The target was a rhodanese domain-containing protein from Halobacteria.

Target sequence: MSSIGPGRLDDRRAAEDVFVLDIRPADAYRDGHIEGSHNAPVYDDLREGEVEALDPHLDELPEDGEIVTVCKAGVVARSATNHLESAGYDATTLTGGYAGWRQYERNTVLYRLAAFARRVLP

Starting nanobody, numbered sequentially along the chain: EVQLVESGGGLVQPGGSLRLSCAASGVTTSNSVMGWFRQAPGKGREFVATHVIRDGESRTNYADSVKGRFTISRDNAGNSVYLQMNSLRAEDTAVYYCLFARLRVDDGGRSYRYWGQGTQVTVSS

Predicted complex (target, then binder):
């Protein structure tokens, strides 16, 4: 079962050749999510092993292209990835989930701020 | 060109059995999925069972509603799949669609999905 890190996901998003599926509860998604991602709020069902909760959402997915699954920390999303692959989709899991993505974003922002500061602070 | 040929549907009494077959041609069977989804009138297409080949290993997956009653198998060449349906119930009545899907491999090869035309399974109450 494959996984993808946040840096590579960000590159794939810039190329517009990936679909991000966020399985977290709707309130967690509303509080913060990867821009452009789609919410299928089945986290509690998947945690309990009820993978069929994804079935009503399959019609919401693109027929082609890579689907990246996202949960809070990247563990429950593996069940979603496995089920999507079993249904014939090209799926992978975001390593570290939304938490890992948030850390990636903070590091990228800090890098950009440091680079900008070097240009304007002789 | 990918072609899927389904067979084995029909009318059966509750508690009865049917065996569905699906043969794919024009496909590469390594890193692929074959199986069935079903669609009852007025409902969306529902996952039933699949057989996945990935990196030389295989696994099967079943919807909860069919576990213990349905058994999926795939021939050694991997281009034909069979669904043995036992202890059939009225709620199993649907059009059963065969799926073939090619999974993406690390070299950037394209994934794709193909559906059969469907075969009717009717379980009379």
């Amino acid at each position: 079962m494959s996984s993808i890190g946040p840096g590579r996901l960000d590159d794939r998003r810039a190329a517009e050749d990936v679909f991000v599926l966020d399985i977290r509860p709707a309130d967690a998604y509303r509080d913060g999510h990867i821009e452009g991602s789609h919410n299928a709020p089945v986290y509690d069902d998947l945690r309990e092993g009820e993978v069929e909760a994804l079935d009503p959402h399959l019609d919401e997915l693109p027929e082609d292209g890579e689907i990246v699954t996202v949960c809070k920390a990247g563990v429950v999303a593996r069940s979603a990835t496995n089920h999507l692959e079993s249904a014939g989709y090209d799926a992978t899991t975001l390593t570290g989930g939304y938490a890992g993505w948030r850390q990636y974003e903070r590091n990228t922002v800090l890098y950009r701020l440091a680079a900008f500061a070097r240009r304007v602070l002789p | 060109e990918v072609q899927l040929v389904e067979s084995g549907g029909g009318l059966v009494q509750p508690g009865g059995s049917l065996r569905l077959s699906c043969a794919a041609s024009g496909v590469t069977t390594s890193n692929s999925v074959m199986g069935w989804f079903r669609q009852a009138p007025g409902k969306g297409r529902e996952f039933v069972a699949t057989h996945v080949i990935r990196d030389g290993e295989s696994r099967t997956n079943y919807a909860d509603s069919v576990k213990g009653r349905f058994t999926i198998s795939r021939d050694n060449a991997g281009n034909s799949v069979y669904l043995q349906m036992n202890s059939l119930r009225a709620e199993d009545t649907a059009v059963y669609y065969c799926l073939f899907a090619r999974l993406r491999v690390d070299d950037g090869g394209r994934s794709y999905r193909y559906w059969g035309q469907g075969t009717q399974v009717t379980v009379s109450s």

All structures were computed, and each change in binding reflects how a structure prediction model rated that variant's interface, with nothing measured.

Round 1 tested R113L in CDR3, and predicted binding was far weaker. The binder's Arg113 had hydrogen-bonded to the target backbone at Ala87 and Gly88 and rested against Tyr89. A leucine side chain cannot donate those bonds, which may explain why the variant could not be placed reliably.

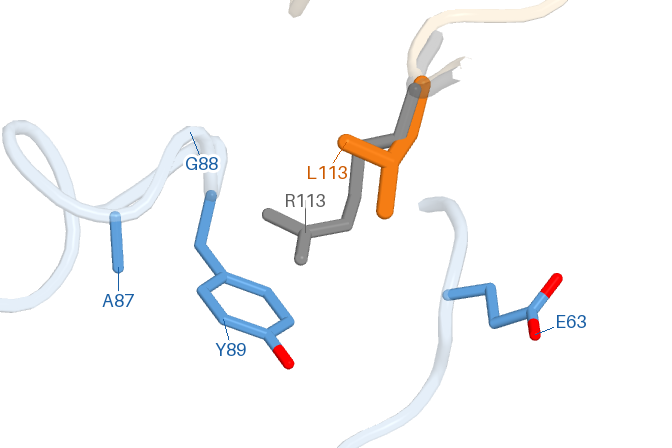
R113L near target Glu63, Ala87, Gly88 and Tyr89, with the old side chain gray, the new one orange and target residues blue. These views use one predicted model apiece and draw its polar contacts as dashes; the text follows the consensus of the predictions, so the two can differ.

Round 2, V33H in CDR1, gave a much poorer predicted binder than the start. Val33 had sat against target Gly88, where the lack of a side chain allows a close approach. The larger, polar histidine may not have fitted, though the pose was too uncertain to tell.

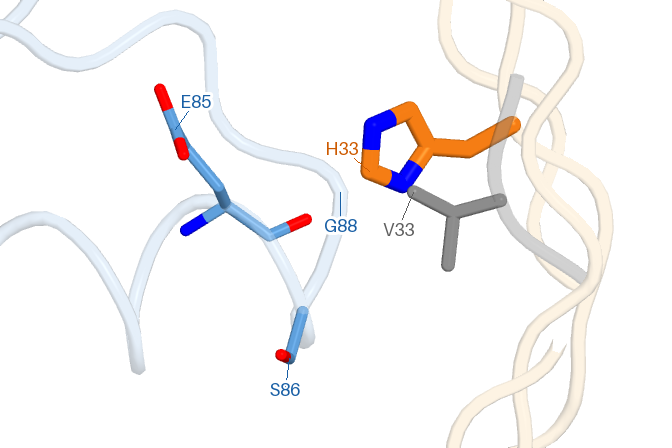
V33H beside target Glu85, Ser86 and Gly88.

In round 3, R59V in CDR2 made predicted binding stronger. Arg59 had formed a hydrogen bond to target Asn82 and a salt bridge with Glu85, whereas valine made no lasting contact. The pose shifted, and binder Thr50 stopped packing against target Ser86. These losses did not explain the gain. The R59V variant became the working design.

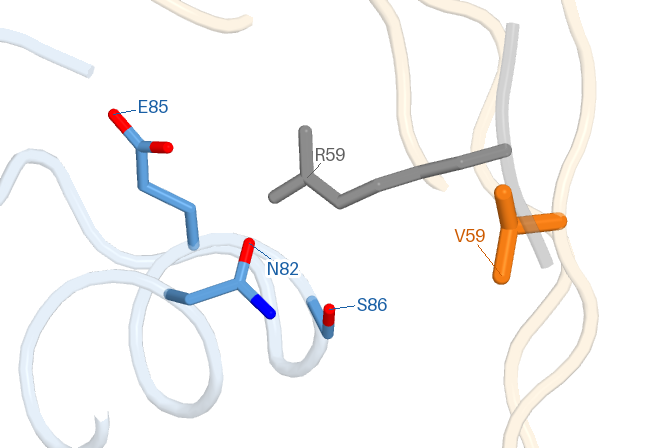
R59V with target Asn82, Glu85 and Ser86.

Round 4 combined R54E in CDR2 with R104G and R113S in CDR3, and predicted binding was much weaker. In the working design, Arg54 grazed target Glu85, Arg104 paired with Glu66 and Asp90, and Arg113 paired with Glu63 alongside its backbone bonds. No dependable pose emerged. Removing three positive charges and adding a negative one probably suited this acidic surface badly, but no single mutation could be blamed.

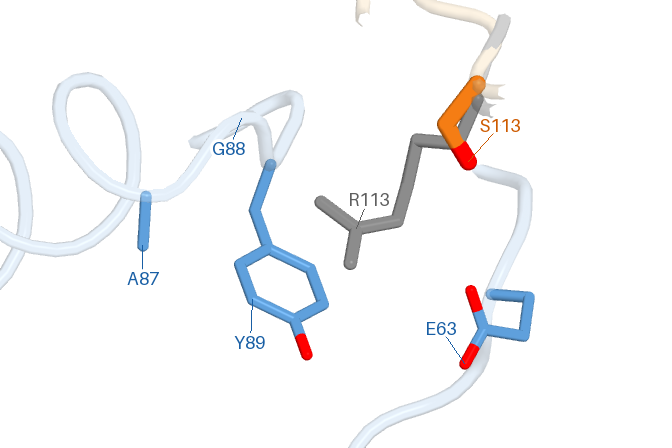
R113S overlaid on the earlier pose, with target Glu63, Ala87, Gly88 and Tyr89.

R104W alone, in round 5, produced a far poorer predicted binder. Arg104 had made salt bridges with target Glu66 and Asp90 despite lying near the like-charged Arg12. Tryptophan only brushed target Met1, suggesting that a bulky aromatic ring found no place in this polar patch.

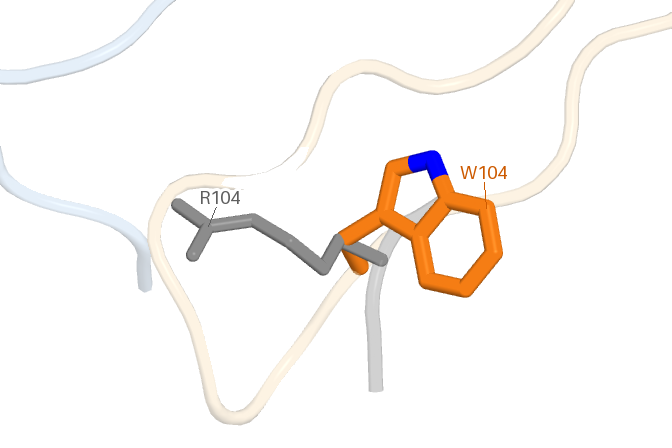
R104W with the old binder overlaid on the new pose and no target residue near enough to draw.

Round 6 tried S111T in CDR3, and predicted binding was essentially unchanged. Ser111 had hydrogen-bonded to target Asp90, which threonine scarcely reached. New contacts may have compensated: binder Leu103 and the Arg104 backbone engaged target Glu85, and binder Arg113 met Asp90. The mutation was not kept.

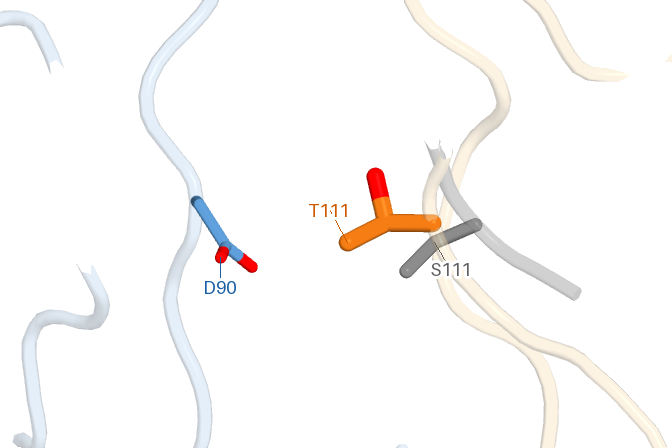
S111T and target Asp90, with the old binder overlaid on the new pose.

Round 7 brought together V52L in CDR2 and A101T and G108S in CDR3, giving about as good a predicted binder as the working design. Leu52 lost most of valine's contact with target Ser86. Thr101 kept alanine's packing against target Gly88 and added a hydrogen bond to its backbone, while binder position 108 still had no steady partner. Binder Asn61 gained a hydrogen bond to target Ser86. Gains and losses may have cancelled, and the working design stayed as it was.

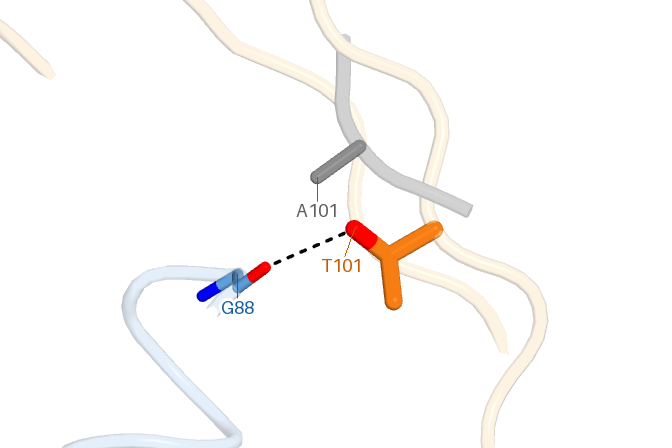
A101T next to target Gly88.

With T50F in CDR2, round 8 gave far weaker predicted binding. Thr50 had hydrogen-bonded to the backbone of target Ser86. Phenylalanine lacks the hydroxyl and needs much more room, and either difference could account for the lack of a credible pose.

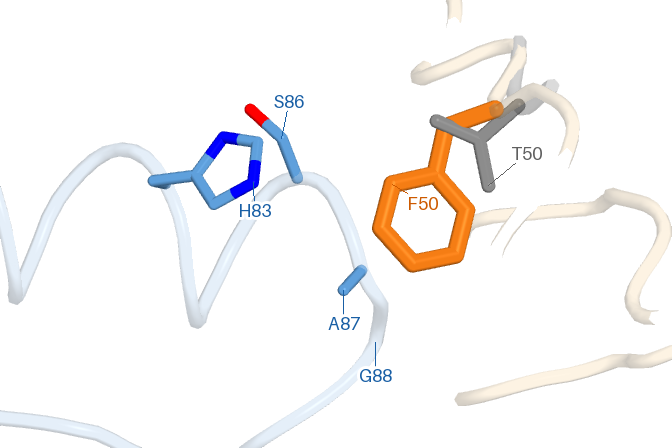
T50F overlaid on the earlier pose, with target His83, Ser86, Ala87 and Gly88.

Round 9 tested R54Y, a much poorer predicted binder. Arg54 had made only glancing contact with target Glu85, too little to explain why the tyrosine variant had no reliable placement. Longer-range attraction between arginine and the acidic target may have mattered.

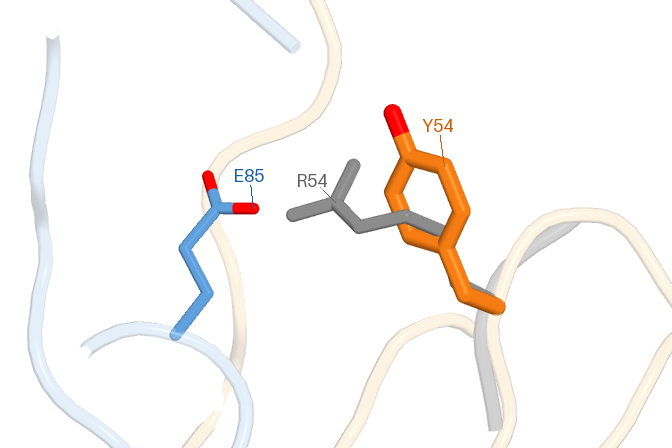
R54Y overlaid on the earlier pose, near target Glu85.

Round 10 took A101T by itself, and predicted binding was stronger. Where alanine had simply rested against target Gly88, threonine also hydrogen-bonded to its backbone and reached Asp90. The pose shifted, bringing binder Thr50, Leu103 and Arg104 against target Ser86, Asp90 and Arg12, respectively. Binder Val52 lost its packing with Ser86, and Arg104 its salt bridge with Asp90. A small hydroxyl-bearing side chain seemed to suit the exposed backbone, and the accompanying mutations in round 7 had probably masked the benefit. A101T joined R59V in the working design.

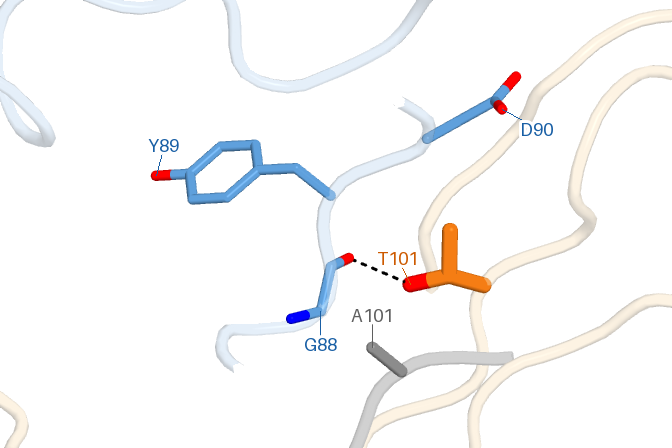
A101T with target Gly88, Tyr89 and Asp90.

In round 11, the CDR3 mutations T101S, R102K and D106S made a poorer predicted binder. Ser101 did not retain threonine's hold on target Gly88 and Asp90, and Lys102 lost arginine's faint contact with Asp90. Asp106 had formed salt bridges with target Arg8 and Arg12, but serine merely skimmed Ser2. The binder shifted and gained contacts through its framework residues Phe37, Arg45 and Phe47. Losing either the threonine methyl or the aspartate charge could have loosened the loop. None of the mutations was kept.

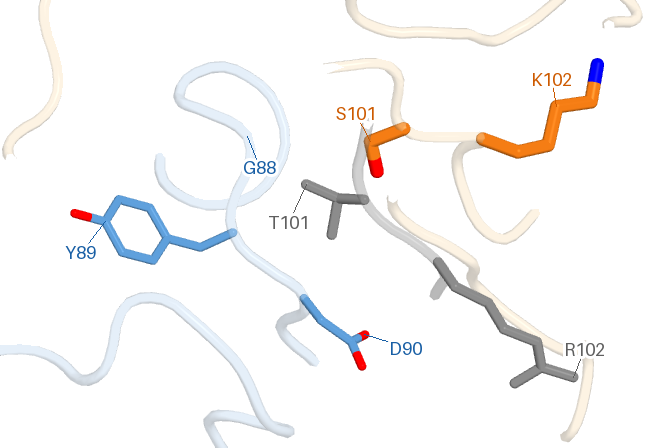
T101S and R102K near target Gly88, Tyr89 and Asp90.

Round 12 changed CDR3 with R104T, G108S and S111T, and predicted binding came out stronger. Arg104 had paired with target Asp17 and Glu66 but lay against the positive Arg12. Thr104 removed that like-charge contact, still packed against Glu66, and added a side-chain hydrogen bond to Asp90 beside the existing backbone one. The Ser108 backbone bonded to target Arg12, where glycine had made no steady contact. Thr111 kept serine's bond to Asp90 and formed a backbone-to-backbone bond with target Gly65.

Nearby, the backbone of binder Asp106 bonded to target Arg8, and binder Arg110 engaged target Asp64 and Gly65. Binder Val33 lost its packing with Gly88, and Arg113 its bond to the Glu63 backbone. Less repulsion and more hydrogen bonding plausibly explained the gain, though the mutations were not separated on this background. All three entered the working design.

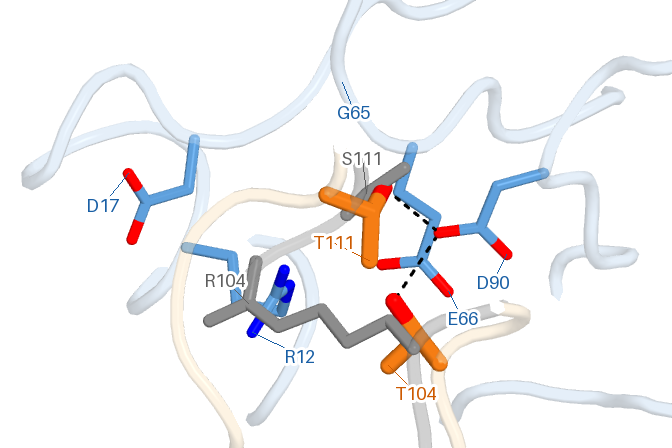
R104T and S111T among target Arg12, Asp17, Gly65, Glu66 and Asp90.

Round 13 spread V33T, R54W and Y112F across the three CDRs, leaving predicted binding far weaker. Val33 had lightly touched target Glu85 and Gly88, Arg54 had met Ser2 and formed a salt bridge with Glu85, and Tyr112 had leaned on Asp64. Loss of the salt bridge was a plausible cause, but three simultaneous changes and an unreliable pose left the question open.

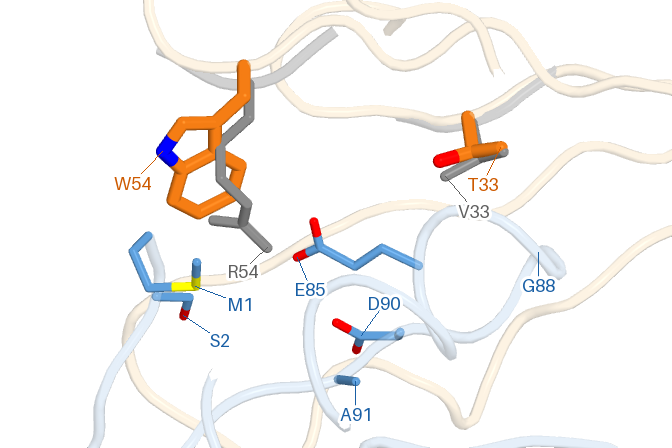
R54W and V33T overlaid on the earlier pose, with target residues including Ser2, Glu85 and Gly88.

D107S in CDR3, tried in round 14, yielded a much poorer predicted binder. Asp107 had formed a salt bridge with target Arg8, while serine only grazed Ser2. The pose moved toward framework contacts like those of round 11. Binder Arg54 lost its bridge to target Glu85, and binder Thr50 and Asn61 their packing against Ser86. The charge pair with Arg8 therefore appeared to help orient the whole nanobody.

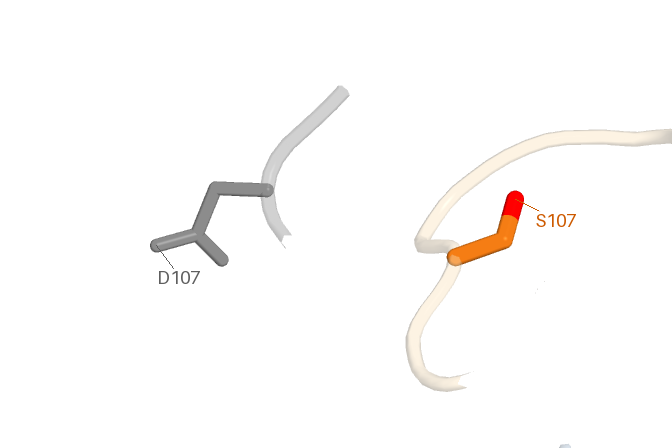
D107S with the old binder overlaid on the new pose and no target residue within drawing range.

Round 15 combined R54Y, R102Y and T104L, and predicted binding was much weaker. Arg54 had paired with target Glu85, Arg102 had just reached Asp90, and Thr104 had contacted Glu66 and hydrogen-bonded to Asp90. The variant gave up two charges and the threonine hydroxyl, and its placement was uncertain. R54Y had been damaging alone in round 9 and may have been enough here.

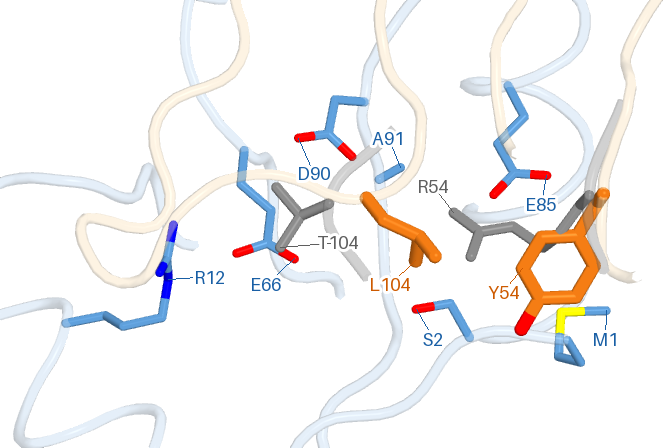
R54Y and T104L overlaid on the earlier pose, with target residues including Ser2, Glu66, Glu85 and Asp90.

In round 16, T50K made a far poorer predicted binder. Thr50 had nestled against target Ser86 and bonded to its backbone. Lysine, like phenylalanine earlier, gave no trustworthy pose, suggesting that this site needed a short polar side chain.

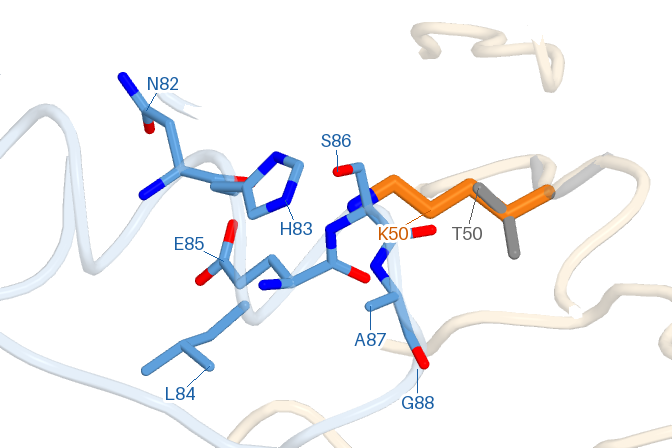
T50K overlaid on the earlier pose, beside target Asn82 through Gly88.

The working design from round 12 was the best overall. It carried R59V, A101T, R104T, G108S and S111T, had a confidently modelled interface, and was a far better predicted binder than the start.

Final sequence: EVQLVESGGGLVQPGGSLRLSCAASGVTTSNSVMGWFRQAPGKGREFVATHVIRDGESVTNYADSVKGRFTISRDNAGNSVYLQMNSLRAEDTAVYYCLFTRLTVDDSGRTYRYWGQGTQVTVSS

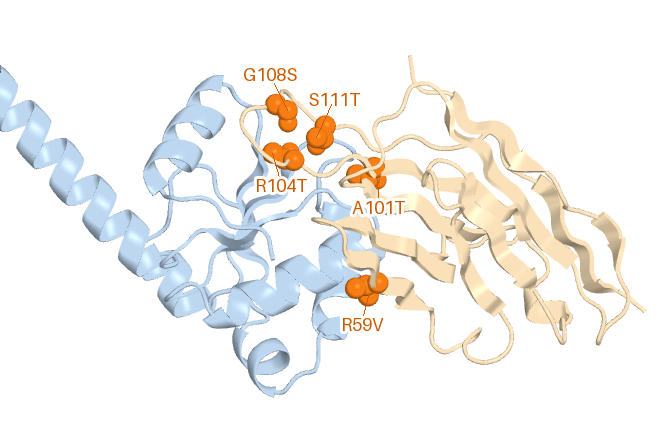
The final complex, with the target pale blue, the binder pale orange and side chains that differ from the start as orange spheres.

The predictions favored small hydrogen-bonding side chains along the target stretch from Ser86 to Asp90. Binder Thr50 and Thr101 bonded to the backbone of Ser86 and Gly88, while Thr104 and Thr111, adopted together with Ser108, shared Asp90. Around them, the predictions favored complementary charges: binder Arg54 for target Glu85, Asp107 for Arg8, and Arg113 for Glu63, with Arg113 also engaging target Gly88 and Tyr89. Not every salt bridge was needed, since the binder's arginines at 59 and 104 were both replaced as predicted binding grew stronger. The changes to avoid, by these predictions, were larger side chains at binder positions 33 and 50, a bulky aromatic at 104, and loss of the charge at 54, 107 or 113.